# Questions Put to a Nanobody and Its Isomerase Target

The target is an RpiB/LacA/LacB family sugar-phosphate isomerase from Abiotrophia defectiva; the chain shown may be one domain of it.

Target sequence: MKLYITGDHQAQPYLACLKENLNAQPNTFDIEWIDPEEALDPINRYHSLALKTAADPESFGVIIEEFGMASFMIATKTKGLIATTVSDERTAYMSRQHNNAHLITIGPELVSIPQAMRIIKSFLAADYDGGRHQIRVDMLNALC

Starting nanobody, numbered sequentially from its first residue: EVQLVESGGGLVQAGGSLRLSCVASGIILEGALNAWYRQPPGNERDWVATILDDLTAYADSVKGRFTVSRDNAKNTLYLQMNSLEPEDTATYYCWDYEYKIWGQGTLVTVSS

Predicted complex (target, then binder):
Amino acid sequence: MKLYITGDHQAQPYLACLKENLNAQPNTFDIEWIDPEEALDPINRYHSLALKTAADPESFGVIIEEFGMASFMIATKTKGLIATTVSDERTAYMSRQHNNAHLITIGPELVSIPQAMRIIKSFLAADYDGGRHQIRVDMLNALC
Amino acid sequence: EVQLVESGGGLVQAGGSLRLSCVASGIILEGALNAWYRQPPGNERDWVATILDDLTAYADSVKGRFTVSRDNAKNTLYLQMNSLEPEDTATYYCWDYEYKIWGQGTLVTVSS
Repeated sequence: MKLYITGDHQAQPYLACLKENLNAQPNTFDIEWIDPEEALDPINRYHSLALKTAADPESFGVIIEEFGMASFMIATKTKGLIATTVSDERTAYMSRQHNNAHLITIGPELVSIPQAMRIIKSFLAADYDGGRHQIRVDMLNALC
Repeated sequence: EVQLVESGGGLVQAGGSLRLSCVASGIILEGALNAWYRQPPGNERDWVATILDDLTAYADSVKGRFTVSRDNAKNTLYLQMNSLEPEDTATYYCWDYEYKIWGQGTLVTVSS
């Protein structure tokens, strides 16, 4: 399964530390780190990641920037993608399990690196419980 | 007042070693995300290394040669630089993520 991760330039020290520690963990995900130094401006970079995630239902996305709000707003404008901004493990887990979220945003201004690792782990460990939640998820996807 | 002060820079021959220090006052470094950056002459600042407690990360250009560490009792951040190359010539800055502050920098010159 594919995991896309990006962030902003000002979060470089945070992203670098997160990258080294995620890579050191045993996992089954093929992690693609998208360099914030790409030519695309931040808005287009976040939107491009959201489009990649939406295009592959076996994939997930994580965006790490400031407070996680700008990337969250951009991701929610992506058709067919359920995204949420999170600052804790339980919200990340439940967004996956109950709402079929495939993309989360995390604000390094709010969330420490150890907590971001726990958030990402909880998000990826959850399975969508499609039975009783599917009608609500279908209605949400129909809005855009 | 919140302040970071770097020291330990100087002139060193290629292959040599240097240890930089960054003393913090007005903030506590324990539990904080701190980094070393460097600015080569005529270039922008580049990220070098990050430390948060036991978690560390390094730029590819310095991995295996540089070690970042922190002494919490002295509220001091260190950068041990080994196997120095002329490309490591730069002004080195320490940085605190929470307060978004820089030190004044310490110059490292590596001669060939």

Every structure and every effect described here is computed, resting on how a structure prediction model rates the interface; nothing is measured.

## p.Thr56Ser

Problem: The first reference, meaning the best design so far, is the starting nanobody. Its Thr56 lies in CDR2, but the model gives no trustworthy placement on the target, so no contact can be assigned to it. The replacement is p.Thr56Ser, which trims a methyl group and keeps the hydroxyl. Is it true, as a colleague thinks, that this variant is predicted to bind more poorly than the reference?

Solution: Yes, the colleague is right; predicted binding is poorer, and the reference stays as it is. Ser56 has no reliable placement either, so the contacts leave the drop unexplained.

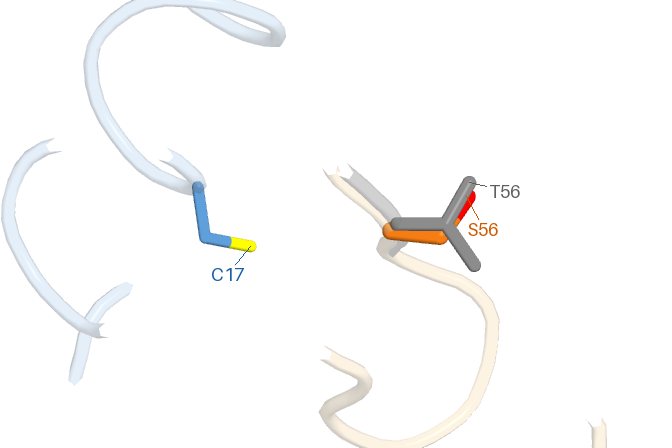
Close-up of p.Thr56Ser with the target's Cys17; the old side chain is gray, the new one orange and the target blue. Each close-up shows one of several predicted models, with close polar atoms joined by dashes; the discussion ignores those that don't recur across predictions.

## p.Tyr97Lys

Problem: Tyr97 sits in CDR3 of the same reference, again without a dependable contact. Suppose p.Tyr97Lys is present, trading an aromatic ring for a flexible, positively charged chain. Does the binder become a poorer predicted binder of the target?

Solution: No, it is expected to be about as good as before, and the replacement is not carried forward. The Lys97 side chain now hydrogen-bonds to the backbone of the target's Pro108. That polar contact may make up for the lost ring.

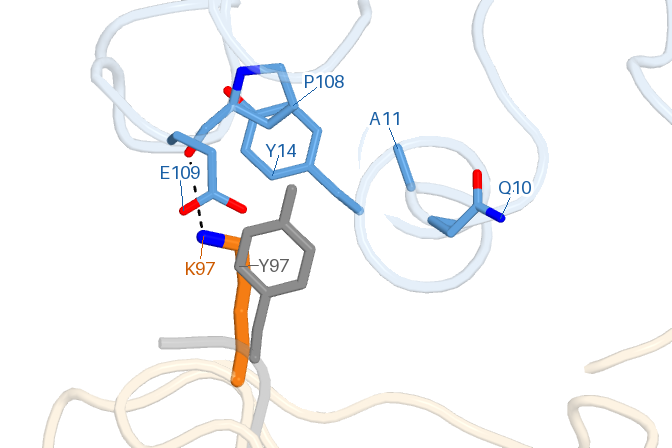
Close-up of p.Tyr97Lys with the target's Gln10, Ala11, Tyr14, Pro108 and Glu109.

## p.Thr56Arg

Problem: Back in CDR2, Thr56 still has no contact that can be trusted. The replacement p.Thr56Arg puts a long, positively charged side chain there. Does the variant bind the target less or more avidly than the reference, as far as prediction can tell?

Solution: Less avidly, by prediction, so the reference is unchanged. Arg56 shows no reliable contact. Both a smaller and a larger side chain have now lost ground here, and the structures do not say why.

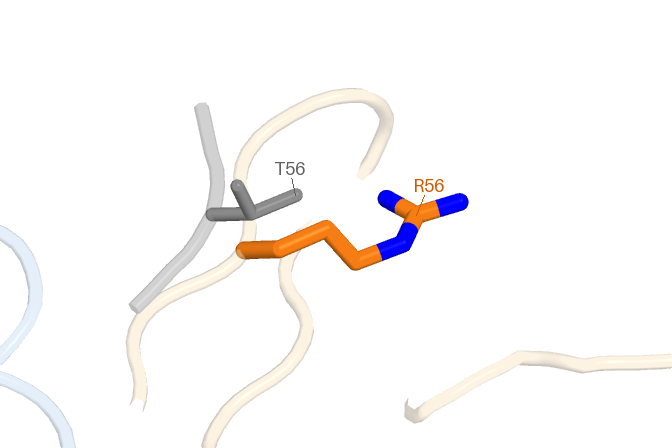
Close-up of p.Thr56Arg; no target residue is close enough to be drawn.

## p.Leu55Tyr

Problem: Leu55, the CDR2 neighbor of Thr56, is a greasy, medium-sized residue whose role in the reference cannot be read with confidence. What does p.Leu55Tyr, which brings a larger ring with a hydroxyl, do to predicted binding?

Solution: It weakens it, and Leu55 stays. With no dependable placement before or after, there are no contacts to account for the result.

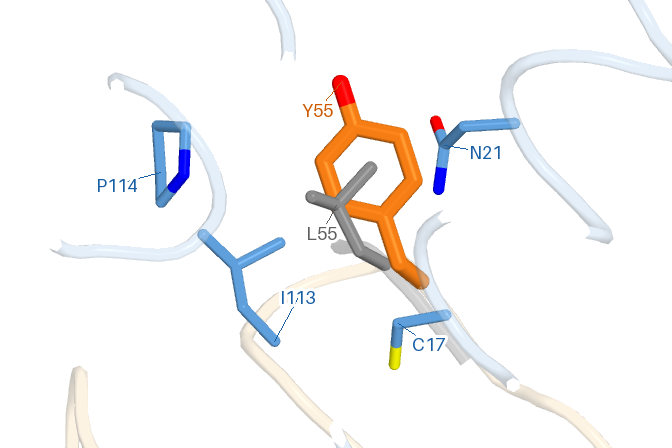
Close-up of p.Leu55Tyr with the target's Cys17, Asn21, Ile113 and Pro114.

## p.Leu55Phe

Problem: The same Leu55 now meets p.Leu55Phe, an aromatic ring without the hydroxyl. Its contacts in the reference remain unknown. Is the binder improved by this replacement, in the model's view?

Solution: It appears not; predicted binding worsens, and the reference holds. Phe55 has no reliable contacts. Since both rings do worse than leucine, aromatic bulk may be what this position tolerates poorly, though that is only an inference.

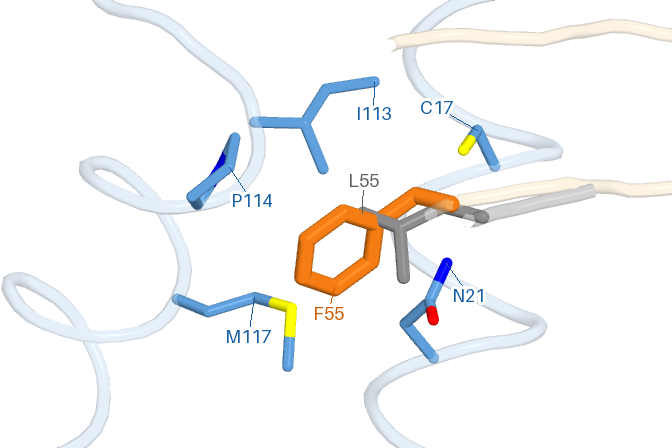
Close-up of p.Leu55Phe with the target's Cys17, Asn21, Ile113, Pro114 and Met117.

## p.Thr50Ile

Problem: Thr50 opens the CDR2 stretch, and in the reference its contacts are still uncertain. The replacement p.Thr50Ile keeps a similar branched shape but gives up the hydroxyl. Is a colleague right to think that the variant is predicted to bind more poorly than the reference?

Solution: Yes, poorer binding is predicted, and Thr50 is kept. No confident contact appears for Ile50. Losing the polar hydroxyl is a plausible cause, not a demonstrated one.

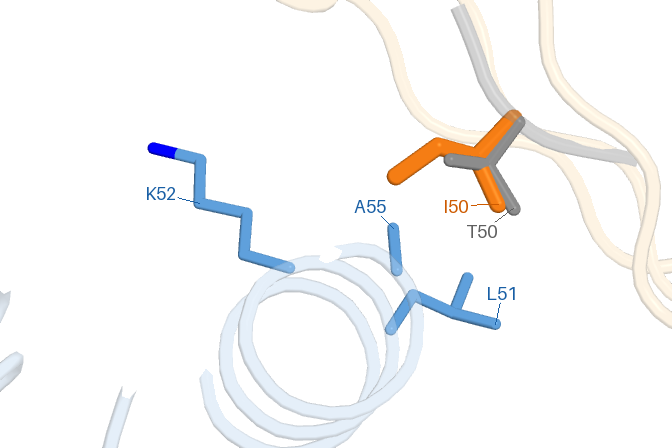
Close-up of p.Thr50Ile, the old binder laid onto the new pose, with the target's Leu51, Lys52 and Ala55.

## p.Tyr97Ile

Problem: CDR3 residue Tyr97, still without a dependable contact in the reference, returns with p.Tyr97Ile. Suppose this purely aliphatic side chain is present. Is the binder then expected to be a poorer one?

Solution: Yes, a poorer one, and tyrosine remains in the reference. Ile97 makes no contact that can be trusted. Unlike tyrosine or lysine, isoleucine has no polar group in its side chain, which may count against it.

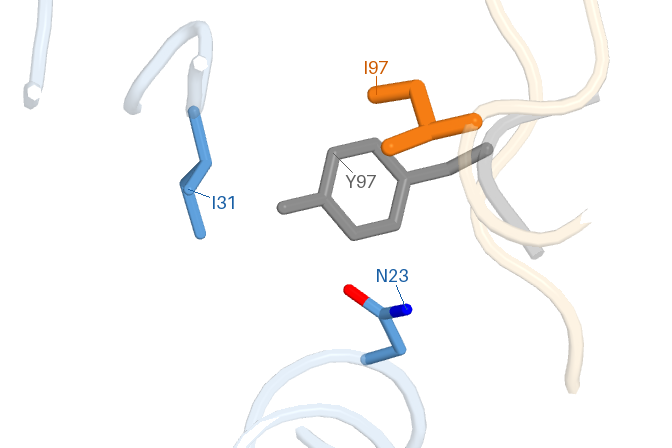
Close-up of p.Tyr97Ile, the old binder laid onto the new pose, with the target's Asn23 and Ile31.

## p.Leu52Ser

Problem: Leu52 is another greasy CDR2 residue with no assignable contact in the reference. The replacement p.Leu52Ser makes the side chain small and polar. Is the variant predicted to bind less or more avidly than the reference?

Solution: More avidly, so p.Leu52Ser is carried forward into a new reference. The model now places Ser52 against the target's Ile113. One small contact hardly explains the gain, but a compact side chain may simply fit better here.

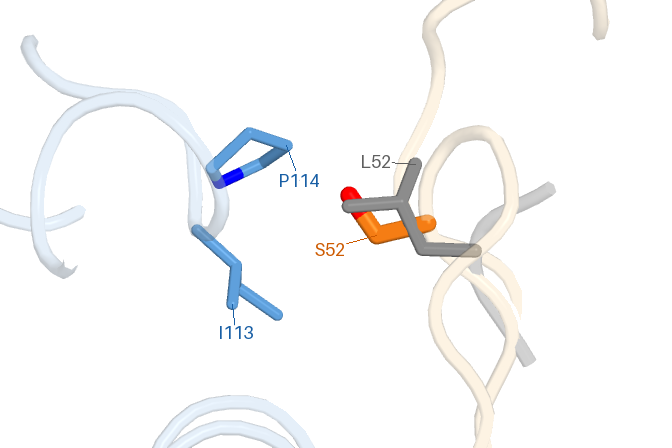
Close-up of p.Leu52Ser with the target's Ile113 and Pro114.

## p.Asp53Phe

Problem: In the new reference, CDR2 residue Asp53 rests against the target's Pro114. What does p.Asp53Phe, a negative charge exchanged for an aromatic ring, do to predicted binding?

Solution: It strengthens it, and p.Asp53Phe joins p.Leu52Ser in the reference. Phe53 keeps Pro114 and also reaches the target's Ser112. A nonpolar ring probably suits a proline surface better than a charged carboxylate does.

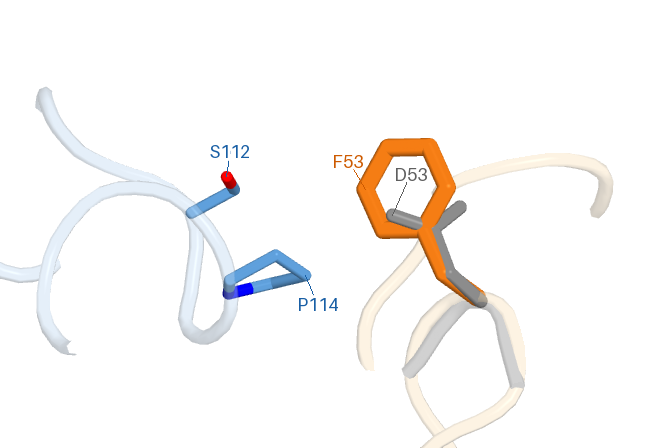
Close-up of p.Asp53Phe with the target's Ser112 and Pro114.

## p.Tyr97Trp

Problem: Tyr97 now has readable contacts: it lies against the target's Pro108 and Glu109 and hydrogen-bonds to Glu109. The replacement p.Tyr97Trp offers a larger aromatic surface but no longer has the tyrosine hydroxyl. Does the model see an improved binder?

Solution: It appears so; better binding is predicted, and p.Tyr97Trp is carried forward with the other two. Trp97 covers the target's Ala11, Pro13, Pro108 and Glu109. The hydrogen bond goes, as does the contact of the binder's Trp95 with Pro13, yet the broader aromatic surface may outweigh both.

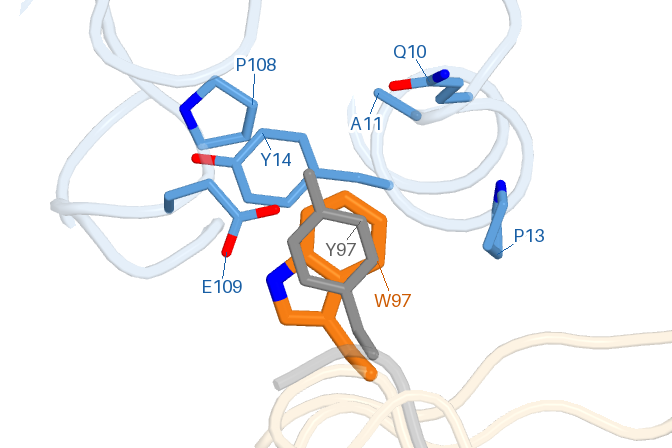
Close-up of p.Tyr97Trp with the target's Gln10, Ala11, Pro13, Tyr14, Pro108 and Glu109.

## p.Ser52Tyr

Problem: Ser52, itself a replacement, makes only slight contact with the target's Ile113 and Pro114. Now p.Ser52Tyr puts a large ring in its place. Would a colleague be right to expect poorer predicted binding than the reference gives?

Solution: Yes, the prediction is poorer, and Ser52 stays. Tyr52 does press on Ile113 and Pro114, and the binder's Ala35 and Tyr37 gain Pro13. But Phe53 loses Pro114, Leu55 loses Ile113, and Thr56 loses its backbone hydrogen bond to the target's Asn21. The bulky ring probably disturbs its neighbors.

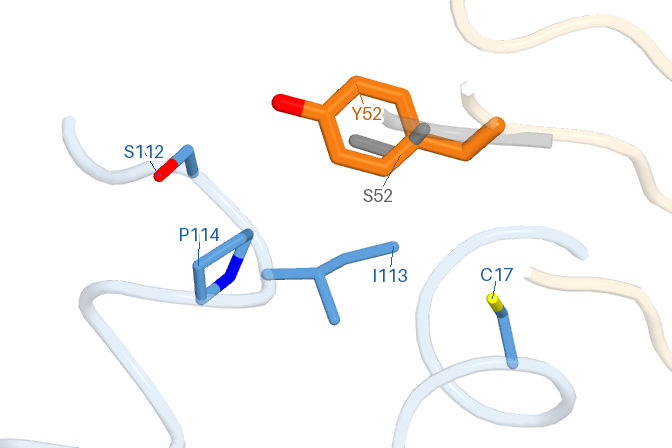
Close-up of p.Ser52Tyr with the target's Cys17, Ser112, Ile113 and Pro114.

## p.Ala57Leu

Problem: Ala57, at the end of the CDR2 stretch, nestles against the target's Cys17 and Glu20. Suppose p.Ala57Leu is present, with a much larger aliphatic side chain. Does this become a poorer predicted binder?

Solution: Yes, a far poorer one, and alanine is retained. The model no longer finds a dependable placement, so no contact of Leu57 can be cited. Too much bulk in a close-fitting spot is the likely reason.

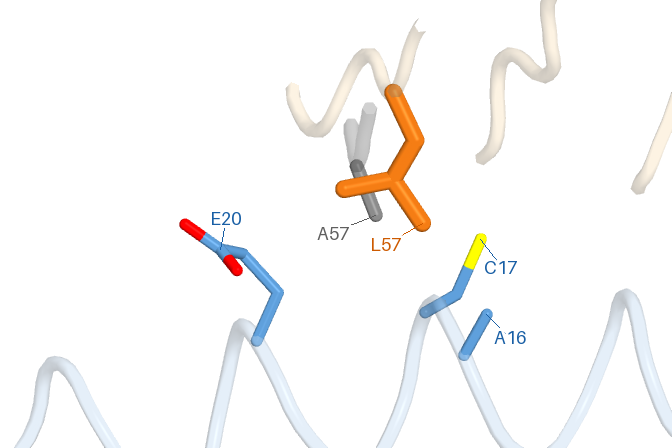
Close-up of p.Ala57Leu with the target's Ala16, Cys17 and Glu20.

## p.Lys100Asn

Problem: In CDR3, positively charged Lys100 forms a salt bridge with the target's negatively charged Glu109. The replacement p.Lys100Asn is shorter and neutral. Is the variant expected to bind less or more avidly than the reference?

Solution: Much less avidly, by prediction, and the lysine stays. Asn100 holds no steady contact with the target. The binder's Trp95 gains Pro13, while Trp47 and Thr50 lose it. Losing the charge pairing with Glu109 is the most likely cause.

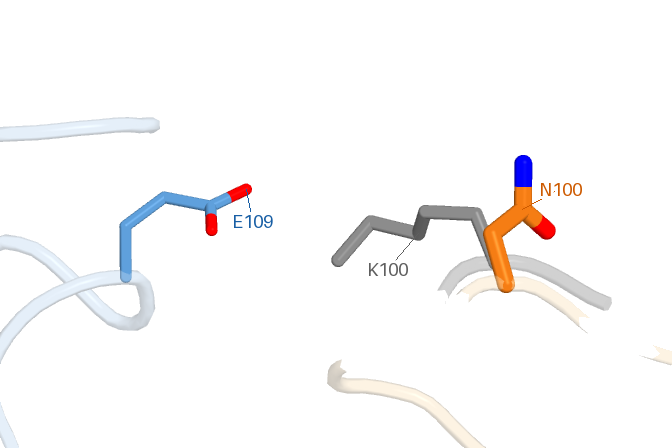
Close-up of p.Lys100Asn with the target's Glu109.

## p.Leu55Thr

Problem: Leu55 can now be read clearly: it lies against the target's Asn21, Ile113 and Pro114. What does p.Leu55Thr, smaller and more polar, do to predicted binding?

Solution: It weakens it, so leucine is kept. Thr55 touches Cys17 and Asn21 and hydrogen-bonds to Asn21, but gives up Ile113 and Pro114. Nearby, Ala57 exchanges Glu20 for Ala16, and both the Thr50 hydrogen bond to the Pro13 backbone and the Thr56 backbone bond to Asn21 disappear. Lost nonpolar contact probably costs more than the new polar one returns.

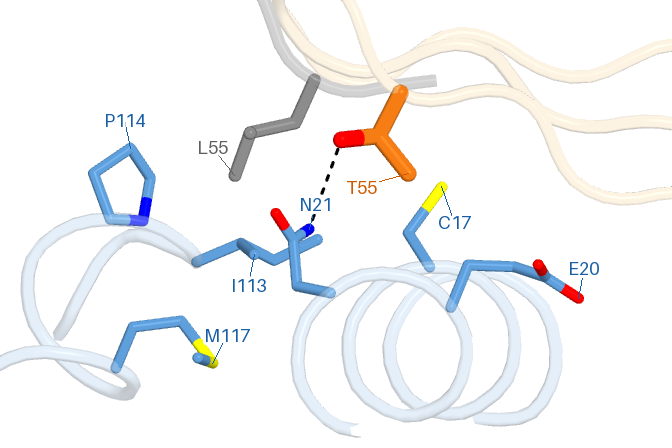
Close-up of p.Leu55Thr with the target's Cys17, Glu20, Asn21, Ile113, Pro114 and Met117.

## p.Ala35Trp

Problem: Ala35, in CDR1, only grazes the target's Pro13. The replacement p.Ala35Trp is the largest change in size an alanine can undergo. Does it improve the binder, according to the model?

Solution: It appears not; predicted binding worsens greatly, and Ala35 remains. Trp35 does settle on Pro13, and the binder's Trp97 gains Gln10, but Thr50 loses its packing on Pro13. The added bulk probably upsets the surrounding fit.

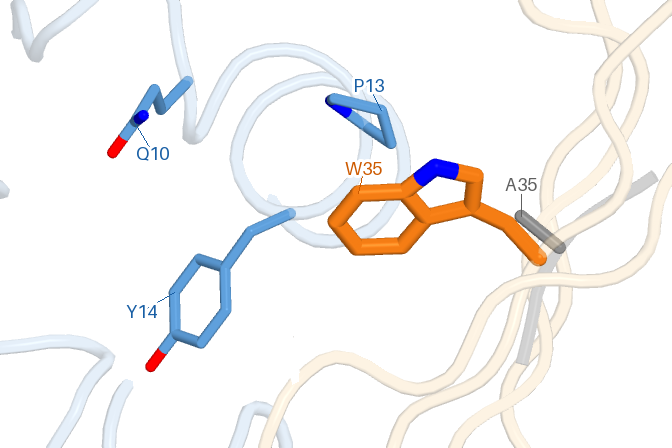
Close-up of p.Ala35Trp with the target's Gln10, Pro13 and Tyr14.

## p.Thr50Lys

Problem: Thr50 now has a visible role: its side chain hydrogen-bonds to the backbone of the target's Pro13, and it sits against Pro13 and Cys17. A colleague thinks p.Thr50Lys, long and charged, is predicted to bind more poorly than the reference. Is that so?

Solution: Yes, far more poorly, and threonine stays. No trustworthy placement survives for Lys50. A long charged chain probably cannot replace a compact hydroxyl-bearing one here.

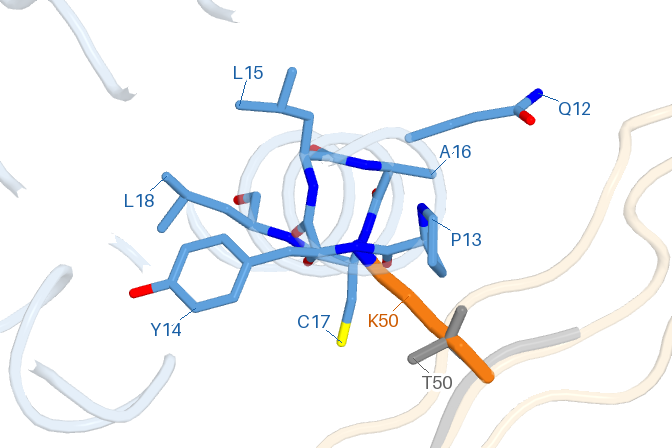
Close-up of p.Thr50Lys, the variant laid onto the earlier design's pose, with the target's Gln12, Pro13, Tyr14, Leu15, Ala16, Cys17 and Leu18.

## p.Trp95Tyr

Problem: Trp95, in CDR3, has only a marginal contact with the target's Pro13. Suppose p.Trp95Tyr is present, one aromatic residue for another. Is a poorer binder predicted?

Solution: No, one about as good as before, and the reference keeps Trp95. Tyr95 has the same marginal contact with Pro13, which fits the lack of any real change.

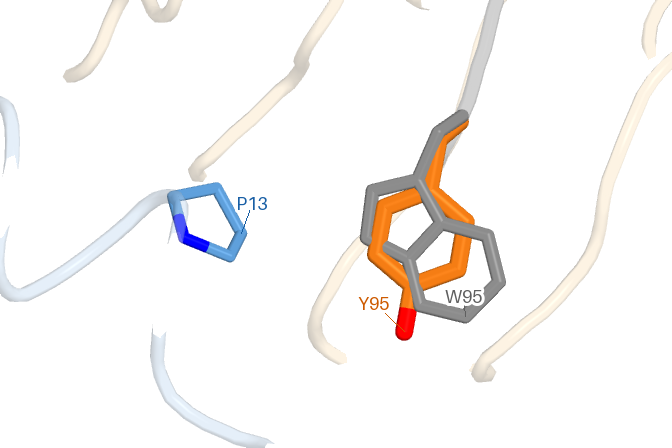
Close-up of p.Trp95Tyr with the target's Pro13.

## The final design

The overall best is the starting nanobody with p.Leu52Ser, p.Asp53Phe and p.Tyr97Trp together. It is predicted to bind far better than the start, with a confidently modelled interface.

Final nanobody: EVQLVESGGGLVQAGGSLRLSCVASGIILEGALNAWYRQPPGNERDWVATISFDLTAYADSVKGRFTVSRDNAKNTLYLQMNSLEPEDTATYYCWDWEYKIWGQGTLVTVSS

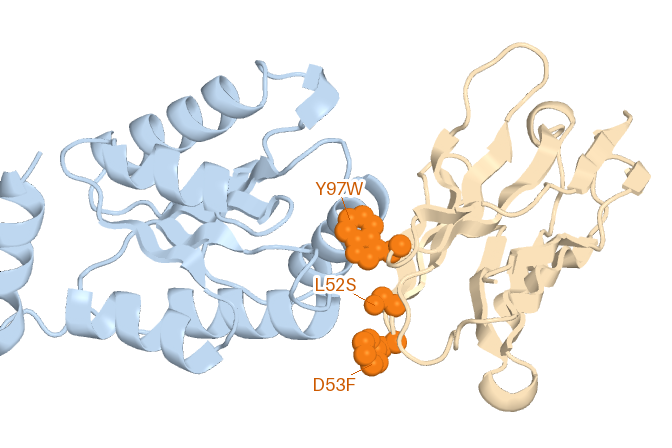
The whole final complex, target pale blue and binder pale orange, with the side chains that differ from the start as orange spheres.

## What this target wants from a binder

The predictions favor a CDR2 that lies closely on the target's helices. At position 50 they favor threonine, compact and able to hydrogen-bond to the Pro13 backbone; isoleucine and lysine both fare worse. At 52 a small serine does better than leucine or tyrosine. At 53 phenylalanine, against Pro114, does better than aspartate. At 55 leucine, set among Asn21, Ile113 and Pro114, outdoes tyrosine, phenylalanine and threonine. Position 57 favors small alanine over leucine, and in CDR1 position 35 favors alanine over tryptophan. Bulk is the thing to avoid at 35, 52 and 57.

In CDR3, tryptophan at 97 is favored for its broad cover of Ala11, Pro13, Pro108 and Glu109; isoleucine is the one to avoid. Lysine at 100 answers the negative charge of Glu109, and neutral asparagine does not. Position 95 appears to accept either tryptophan or tyrosine.

Some doubt remains. Threonine at 56 is preferred to serine and arginine, but those comparisons, like the early ones at 50, 55 and 97, start from a design without a reliable placement. The binder's Leu33 on Tyr14 and Ile113, Trp47 on Gln12, Pro13 and Ala16, and Lys63 in a salt bridge with Glu20 also contribute to the final modelled interface, yet no replacement tests them.